A tryptophan stands amid the leucines, valine and isoleucine of a largely nonpolar helix on this lysozyme, beside a loop rich in glycine. Helix and loop form the core of the site addressed by a 94-residue minibinder.

Target sequence: MSALPREIPDAAAELVMAWEGRRLEAYRDSGGVWTIGFGHTAPGFGKGFKISLVIALAWLLEDLQIAAERLEKRIGREVVDRLTDNQYAALLSFVFNLGAGADWTIWKLLREGRFDEVPNQMARFVHAGGVKLKGLVNRRAAEIQLWRSGPT

Starting binder: DIIDERFELNAGVESEEEQLKLLKKIKKEASSDDIKKILSFSPDEMADKNLEIMKKNGFDENVKVSREGIKEMYEAFFRVLKRYPKFLDFLFSL

Computed backbone of the complex, before any changes:
């Protein structure tokens, strides 16, 4: 499957924008990492650096493409292509936020076509630094709602 | 003129509200030829222009950014344009 990558749904960008917030001036995140735009990190910028909305959105889409590549590496293109746009957007938001750990049960469920069990696995990812965060609970709920809103 | 406005937008020198107004102006006024002309610049040329605008607006002493960081920023921009055909439509829907 060297065909063109699956197009990123608008819903993925919209969901990540809603949960990451928009910062057009560089800031340090809680881990001390220089961050800008919609949660974007990269070398080469620091204090006082500002970007346009155009660049913030370009980095968002590139970071979503990276999330898409990570997802495809875990479940394969055939499984990706069976997702609805809303299911794909929900998983892209999930991977954007959390990465794509090789051992996660959710990948096995997806490869086996057990899509109805995916929300229960997504709902488990609500901790940062060992602490359950209400913001992560709510973010997962929004992703699960999007997952369930696809066609029957 | 519209090309210079695009570089000022990308350099992030305007408030978010003014950036949205400028973006709507570009959508309304830019031709397909204007867009092709902007896309004919290399990431190196875009970085040089960005730094020029930053210096013109007094940002060069107090802003921590490398030329390579800016170049990579524009490399990402061009990769997105090539890979995501709807990016301009999405951008203009804001």

All structures and binding effects here are computational estimates, which only experiments could confirm.

That tryptophan is the target's W59. At the start, the binder's fifth and sixth helices cover target V54, I55, L57, A58, W59 and L61. Binder residues 63 to 66 follow the target loop from G44 to F49, and the binder's second helix reaches target R22 and L53. Each candidate is compared with the parent, the best design so far, and mutations always refer to the binder.

The first candidate combines N10Y, E16N and R79P, and predicted affinity falls sharply. No reliable bound arrangement emerges, so only the old contacts offer clues. Binder E16 and R79 form salt bridges with target R22 and E62, respectively, which neither replacement can make. Proline may also disrupt the fifth helix, but the mutations cannot be judged separately.

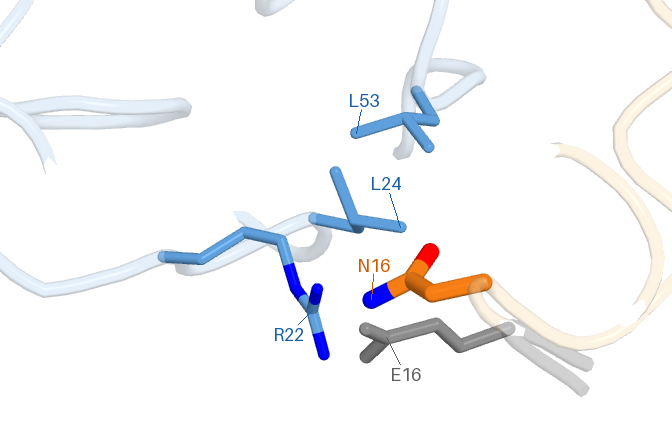
E16N near target R22, L24 and L53, with the old side chain in gray, the new one in orange and target residues in blue. Only one of the repeated predictions is pictured each time, with dashes for its possible hydrogen bonds; some don't hold up in repeat predictions, and the text doesn't count them.

E16D, R83Y and Y84F together are expected to hurt. The shorter D16 keeps the salt bridge to target R22 but no longer rests against L24. Y83 only grazes target Q65, whereas the arginine lay against both P5 and Q65. F84 preserves the nonpolar contacts with target I8 and L61 but lacks the hydroxyl that bonded to D10. Any of these losses could contribute.

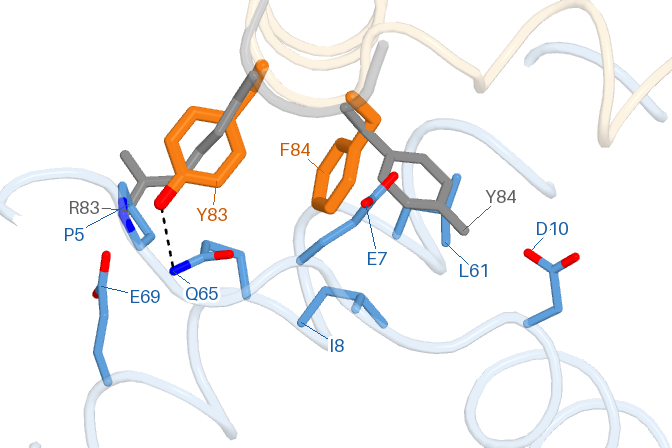
Y84F and R83Y with target residues including P5, I8, D10, L61 and Q65.

With Q19K, V65L and F90V, the design is a far poorer predicted binder, and its placement on the target is uncertain. In the parent, Q19 hydrogen-bonds to the backbone of target L53, V65 sits against target F45 and F49, and F90 covers target A13 and L57. Three separate parts of the interface change at once, leaving the cause open.

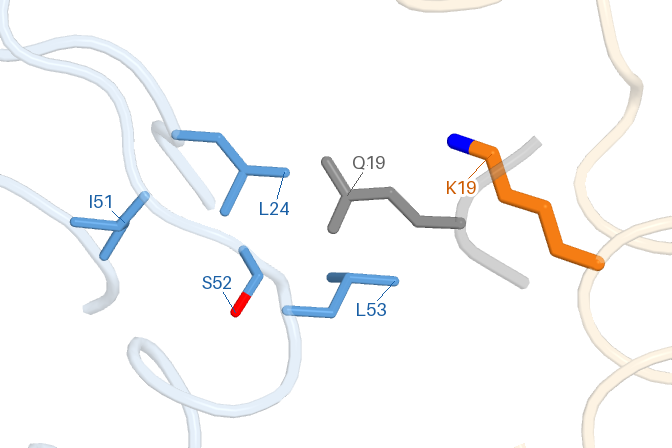
Q19K, with the candidate overlaid on the parent's pose, near target I51, S52 and L53.

The combination of V63T, I70M and R83Y is expected to reduce affinity. Binder V63 nestles against target G48 and F49, which the more polar threonine merely brushes, and M70 loses the isoleucine's faint contact with F49. Y83 again makes little contact with target Q65. Both candidates carrying R83Y fare worse, which casts suspicion on it without isolating it.

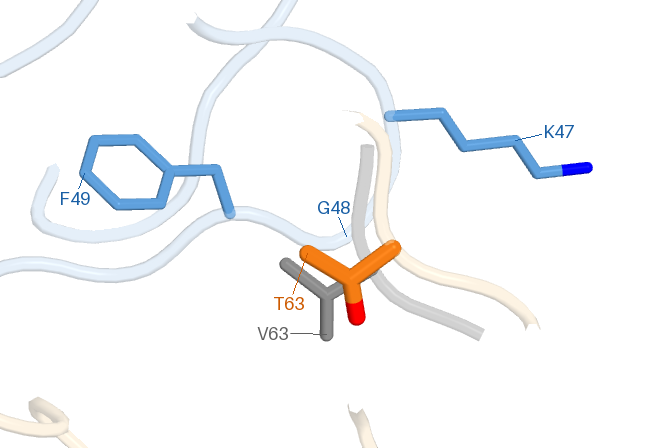
V63T beside target K47, G48 and F49.

Next comes G69A alone, and predicted affinity rises markedly. The glycine, in the binder's fifth helix, hardly reaches target P43 and G44, while alanine's methyl group settles against G44. It probably fills a small gap, and alanine also favors a helix more than glycine does. Elsewhere, binder Q19 and A76 gain contacts with target L53 and E62, respectively, and binder K86 forms a salt bridge with target D10. This candidate becomes the parent.

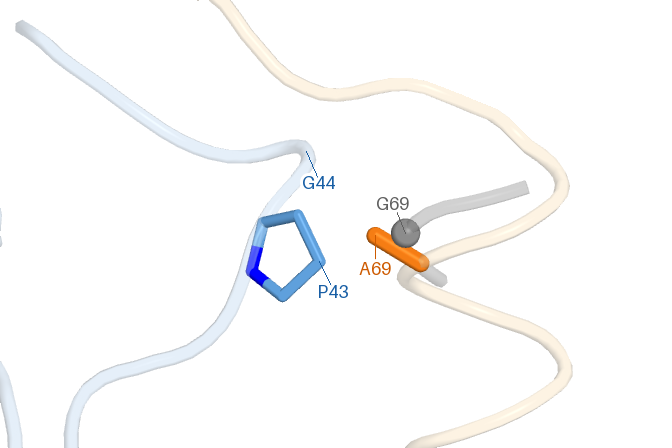
G69A beside target P43 and G44.

Adding L20K, K64E and A76V gives a poorer predicted binder. E64 retains the backbone hydrogen bonds to target G46 and K47 and adds packing and a further hydrogen bond at K47. V76 extends from target E62 to W59. However, K20 brings a positive charge near target R22, and binder Q19 and L94 lose their packing with target L53, as does binder V80 with E62. The parent is retained.

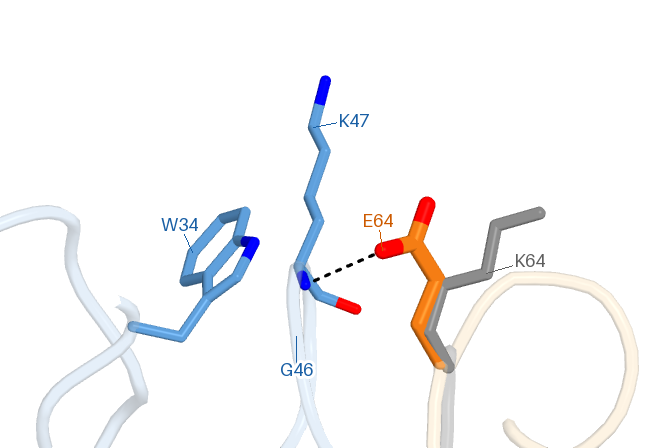
K64E near target W34, G46 and K47.

When K64E and A76V come with F90M instead, predicted affinity rises. E64 and V76 make the same added contacts with target K47 and W59. The flexible M90 keeps target A13 and L57, gives up D10 and E14, and reaches L61, which may fit this nonpolar surface better than a rigid ring. The comparison suggests that the accompanying mutation matters, though it cannot separate a benefit of F90M from a cost of L20K. All three mutations pass into the new parent.

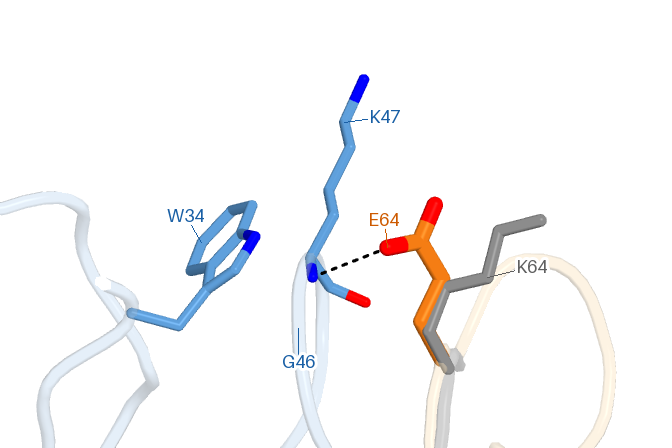
K64E alongside target G46 and K47, with W34 nearby.

Y84F on its own leaves predicted affinity about the same. The ring still lies against target I8 and L61, while the hydroxyl's hydrogen bond, made to target Q65 in this parent, disappears. That bond seems dispensable, perhaps because water serves Q65 equally well. The parent keeps its tyrosine.

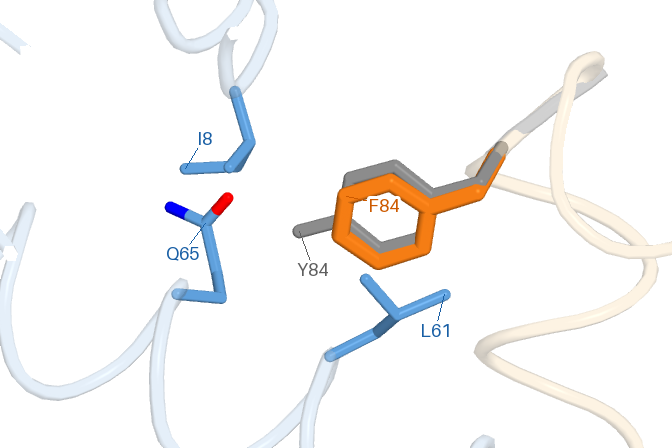
Y84F with target I8, L61 and Q65.

L23R, R79L and M90F are expected to hurt considerably. R23 largely lets go of target L53, and L79 cannot form the salt bridge to target E62. The restored F90 contacts target D10 and A13 rather than L57 and L61. Binder E16 and Q19 also lose their hold on target L53, including the glutamine's hydrogen bond. The damage is too widespread to assign to one mutation.

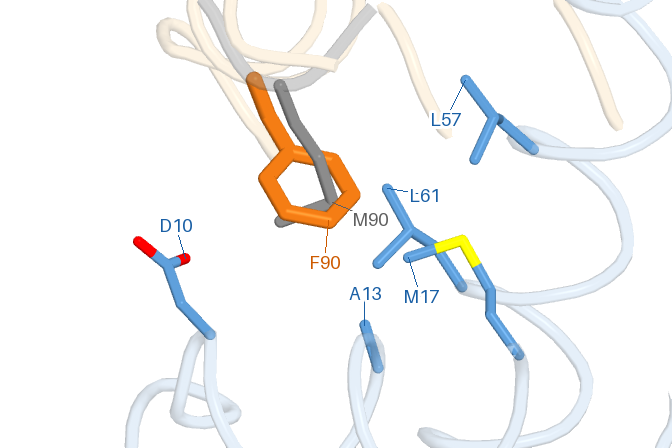
M90F among target D10, A13, M17, L57 and L61.

Pairing L39Q with Y84F has no clear effect on predicted affinity. Position 39, in the binder's third helix, has no lasting contact with the target as either leucine or glutamine. F84 again keeps target I8 and L61 and gives up the bond to Q65. Neither mutation is carried forward.

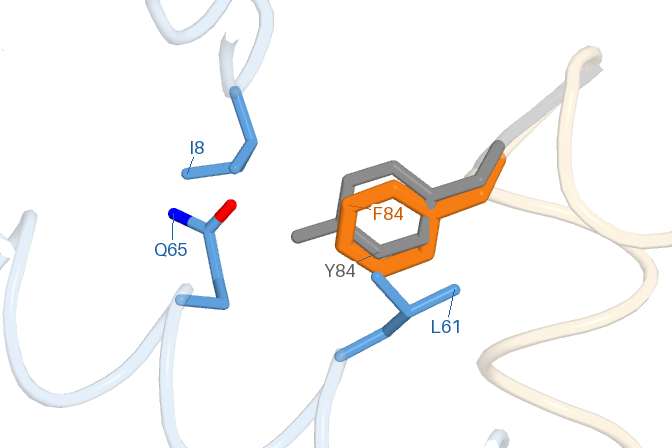
Y84F next to target I8, L61 and Q65.

L20K by itself is expected to neither help nor hurt. The leucine's contact with target L53 disappears, and the lysine sits near the like charge of target R22. A long, flexible side chain may keep that repulsion mild. The parent stays, and L20K now looks insufficient to explain the earlier setback, although the background differs.

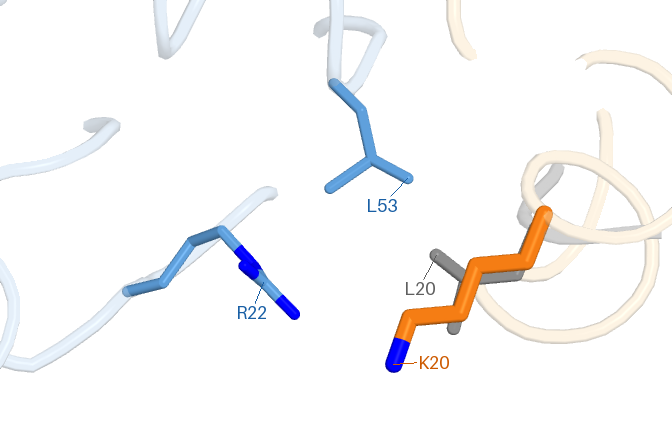
L20K near target R22 and L53.

F59L with Y84F makes a comparable predicted binder. The binder's F59, a loop residue, leans on target K50, and the smaller leucine does not maintain that contact. F84 behaves as before at target I8 and L61. The K50 contact appears to matter little, and the parent is unchanged.

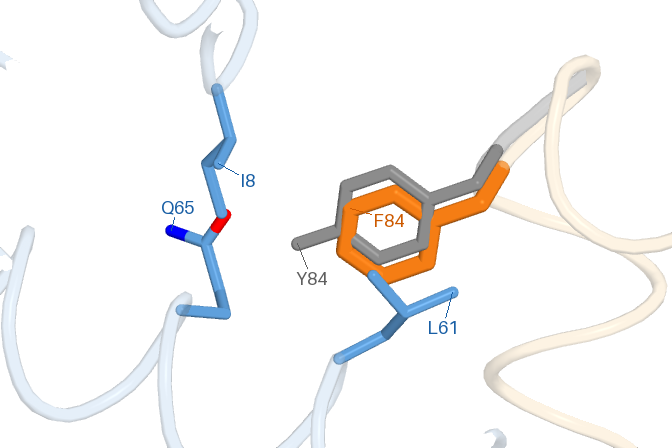
Y84F and the neighboring target residues I8, L61 and Q65.

L94V, at the binder's C-terminus, is expected to reduce affinity. Leucine reaches target L53, but the shorter valine finds no consistent partner. Binder Y74 also loses target I55, while binder L23 gains V54. As the only mutation, it suggests that the leucine's reach helps seat the binder on this nonpolar patch.

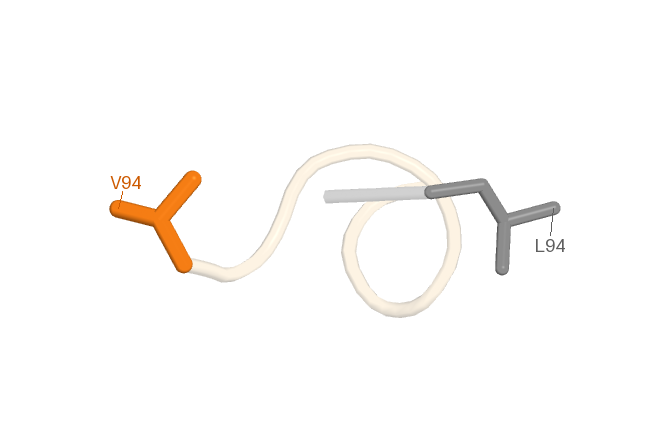
L94V, with the parent overlaid on the candidate's pose and no target residue near enough to draw.

R6F together with L20K is expected to enhance affinity. Position 6, in the binder's first helix, stays clear of the target with either side chain, and K20 again trades the target L53 contact for proximity to R22. Binder N10 gains target V54, while binder Q19 loses its packing with L53. Since L20K alone was neutral on this parent, the gain points to R6F, at least alongside K20. The contacts do not explain it, though an effect on the binder's own fold is possible. Both mutations enter the new parent.

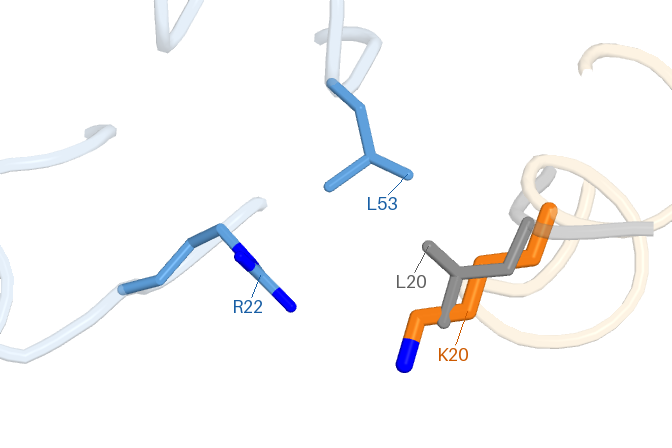
L20K with target R22 and L53.

The reversal E64K leaves predicted affinity essentially unchanged. Lysine gives up the extra contacts with target K47 but preserves the backbone hydrogen bonds to G46 and K47. Opposite charges serve about equally, so this position probably works mainly through its backbone. E64 stays.

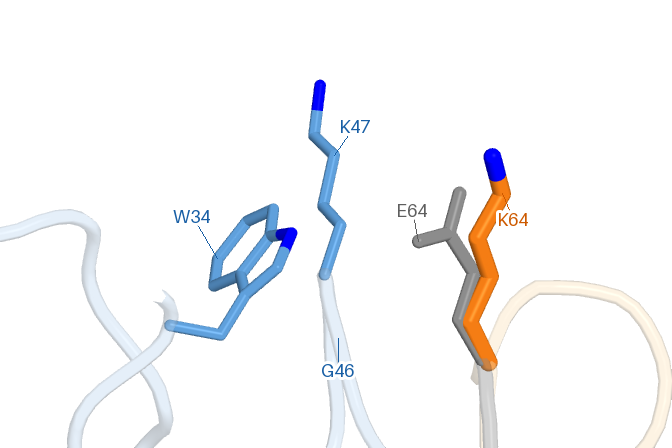
E64K near target W34, G46 and K47.

Combining E64K with V65I also yields a similar predicted binder. Isoleucine occupies valine's place against target F45 and F49, and K64 keeps its backbone pairing, though binder S66 loses its backbone bond to target G44. A slightly larger branched side chain seems tolerated, with no advantage over the parent.

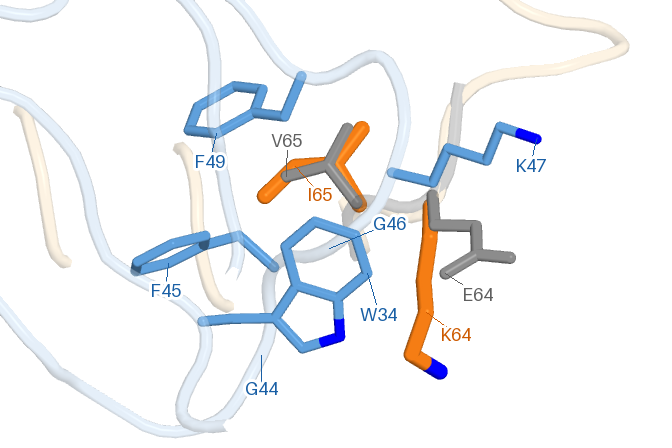
E64K and V65I along the target loop, including G44, F45, G46, K47 and F49.

With E16Q and L23Y, predicted affinity holds roughly level. Q16 loses the salt bridge to target R22 but still lies against L24 and L53. Y23 leaves target L53, while binder Q19 and K20 pick up contacts there, perhaps compensating. The salt bridge appears inessential in this setting, and the parent remains.

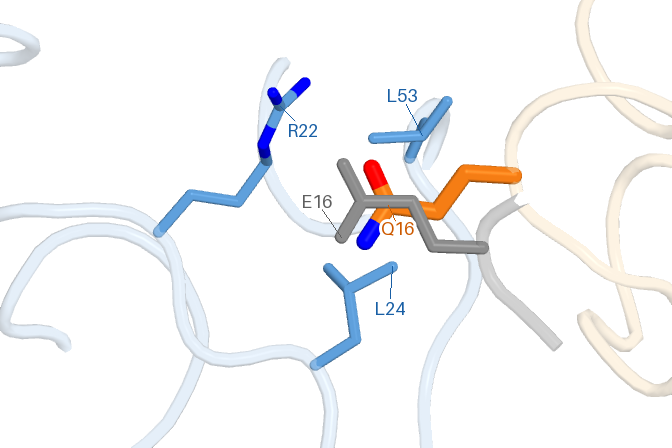
E16Q near target R22, L24 and L53.

K86R is expected to make little difference. The lysine in this parent only skims target E7 and D10, whereas arginine lies against D10 and forms a salt bridge. At the edge of the site, the cost of shedding water may cancel that attraction. The mutation is not adopted.

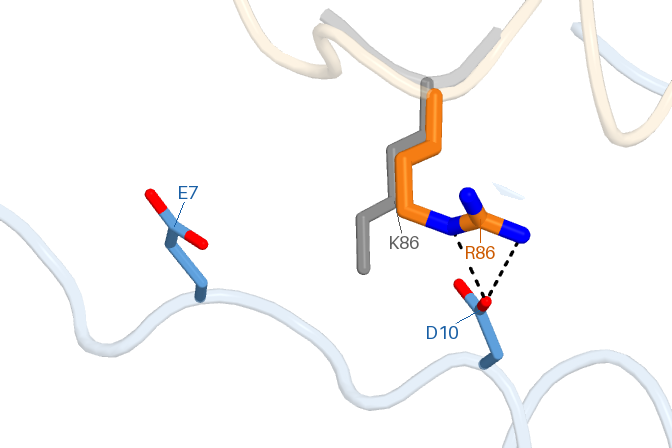
K86R near target E7 and D10.

The best design carries R6F, L20K, K64E, G69A, A76V and F90M. It is a far better predicted binder than the start, and its interface is modelled with confidence.

Best design: DIIDEFFELNAGVESEEEQKKLLKKIKKEASSDDIKKILSFSPDEMADKNLEIMKKNGFDENVEVSREAIKEMYEVFFRVLKRYPKFLDMLFSL

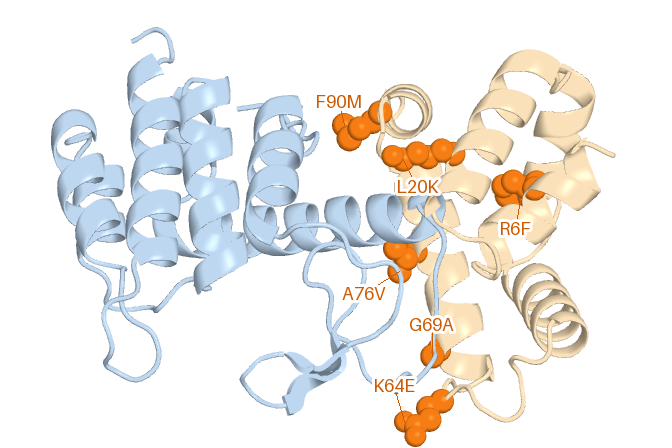
The whole complex, with the target in pale blue, the binder in pale orange and side chains that differ from the start as orange spheres.

The predictions favor broad nonpolar coverage of the target from L53 to L61, supplied by binder M73, Y74, V76, F77, V80, F87, M90, L91 and L94. Most of these were never varied, so their importance is inferred from contacts. Position 94 favors leucine over valine, and position 84 accepts either tyrosine or phenylalanine against target I8 and L61. Valine at 76 and methionine at 90 are supported only as part of a combination.

Along the target's glycine-rich loop, the predictions favor close fit and backbone pairing. Alanine at binder position 69, against target G44, gives the clearest gain from a single mutation. Position 64 takes either charge, position 65 takes valine or isoleucine against target F45 and F49, and V63 covers target G48 and F49. Away from the interface, phenylalanine at binder position 6 appears helpful for reasons the contacts leave open.

Polar contacts matter unevenly in these predictions. Adding a salt bridge to target D10, or dropping the one to R22 or the hydrogen bond to Q65, can leave predicted affinity much as it was. Binder Q19, bonded to the target's backbone at I51 and L53, and binder R79 and R83, paired with target E62, are prudent to keep, since every candidate replacing one fares worse, though always with other mutations present. The changes to avoid are a return to glycine at 69, shortening L94 and, more tentatively, a polar residue at 63 or a proline within the fifth helix.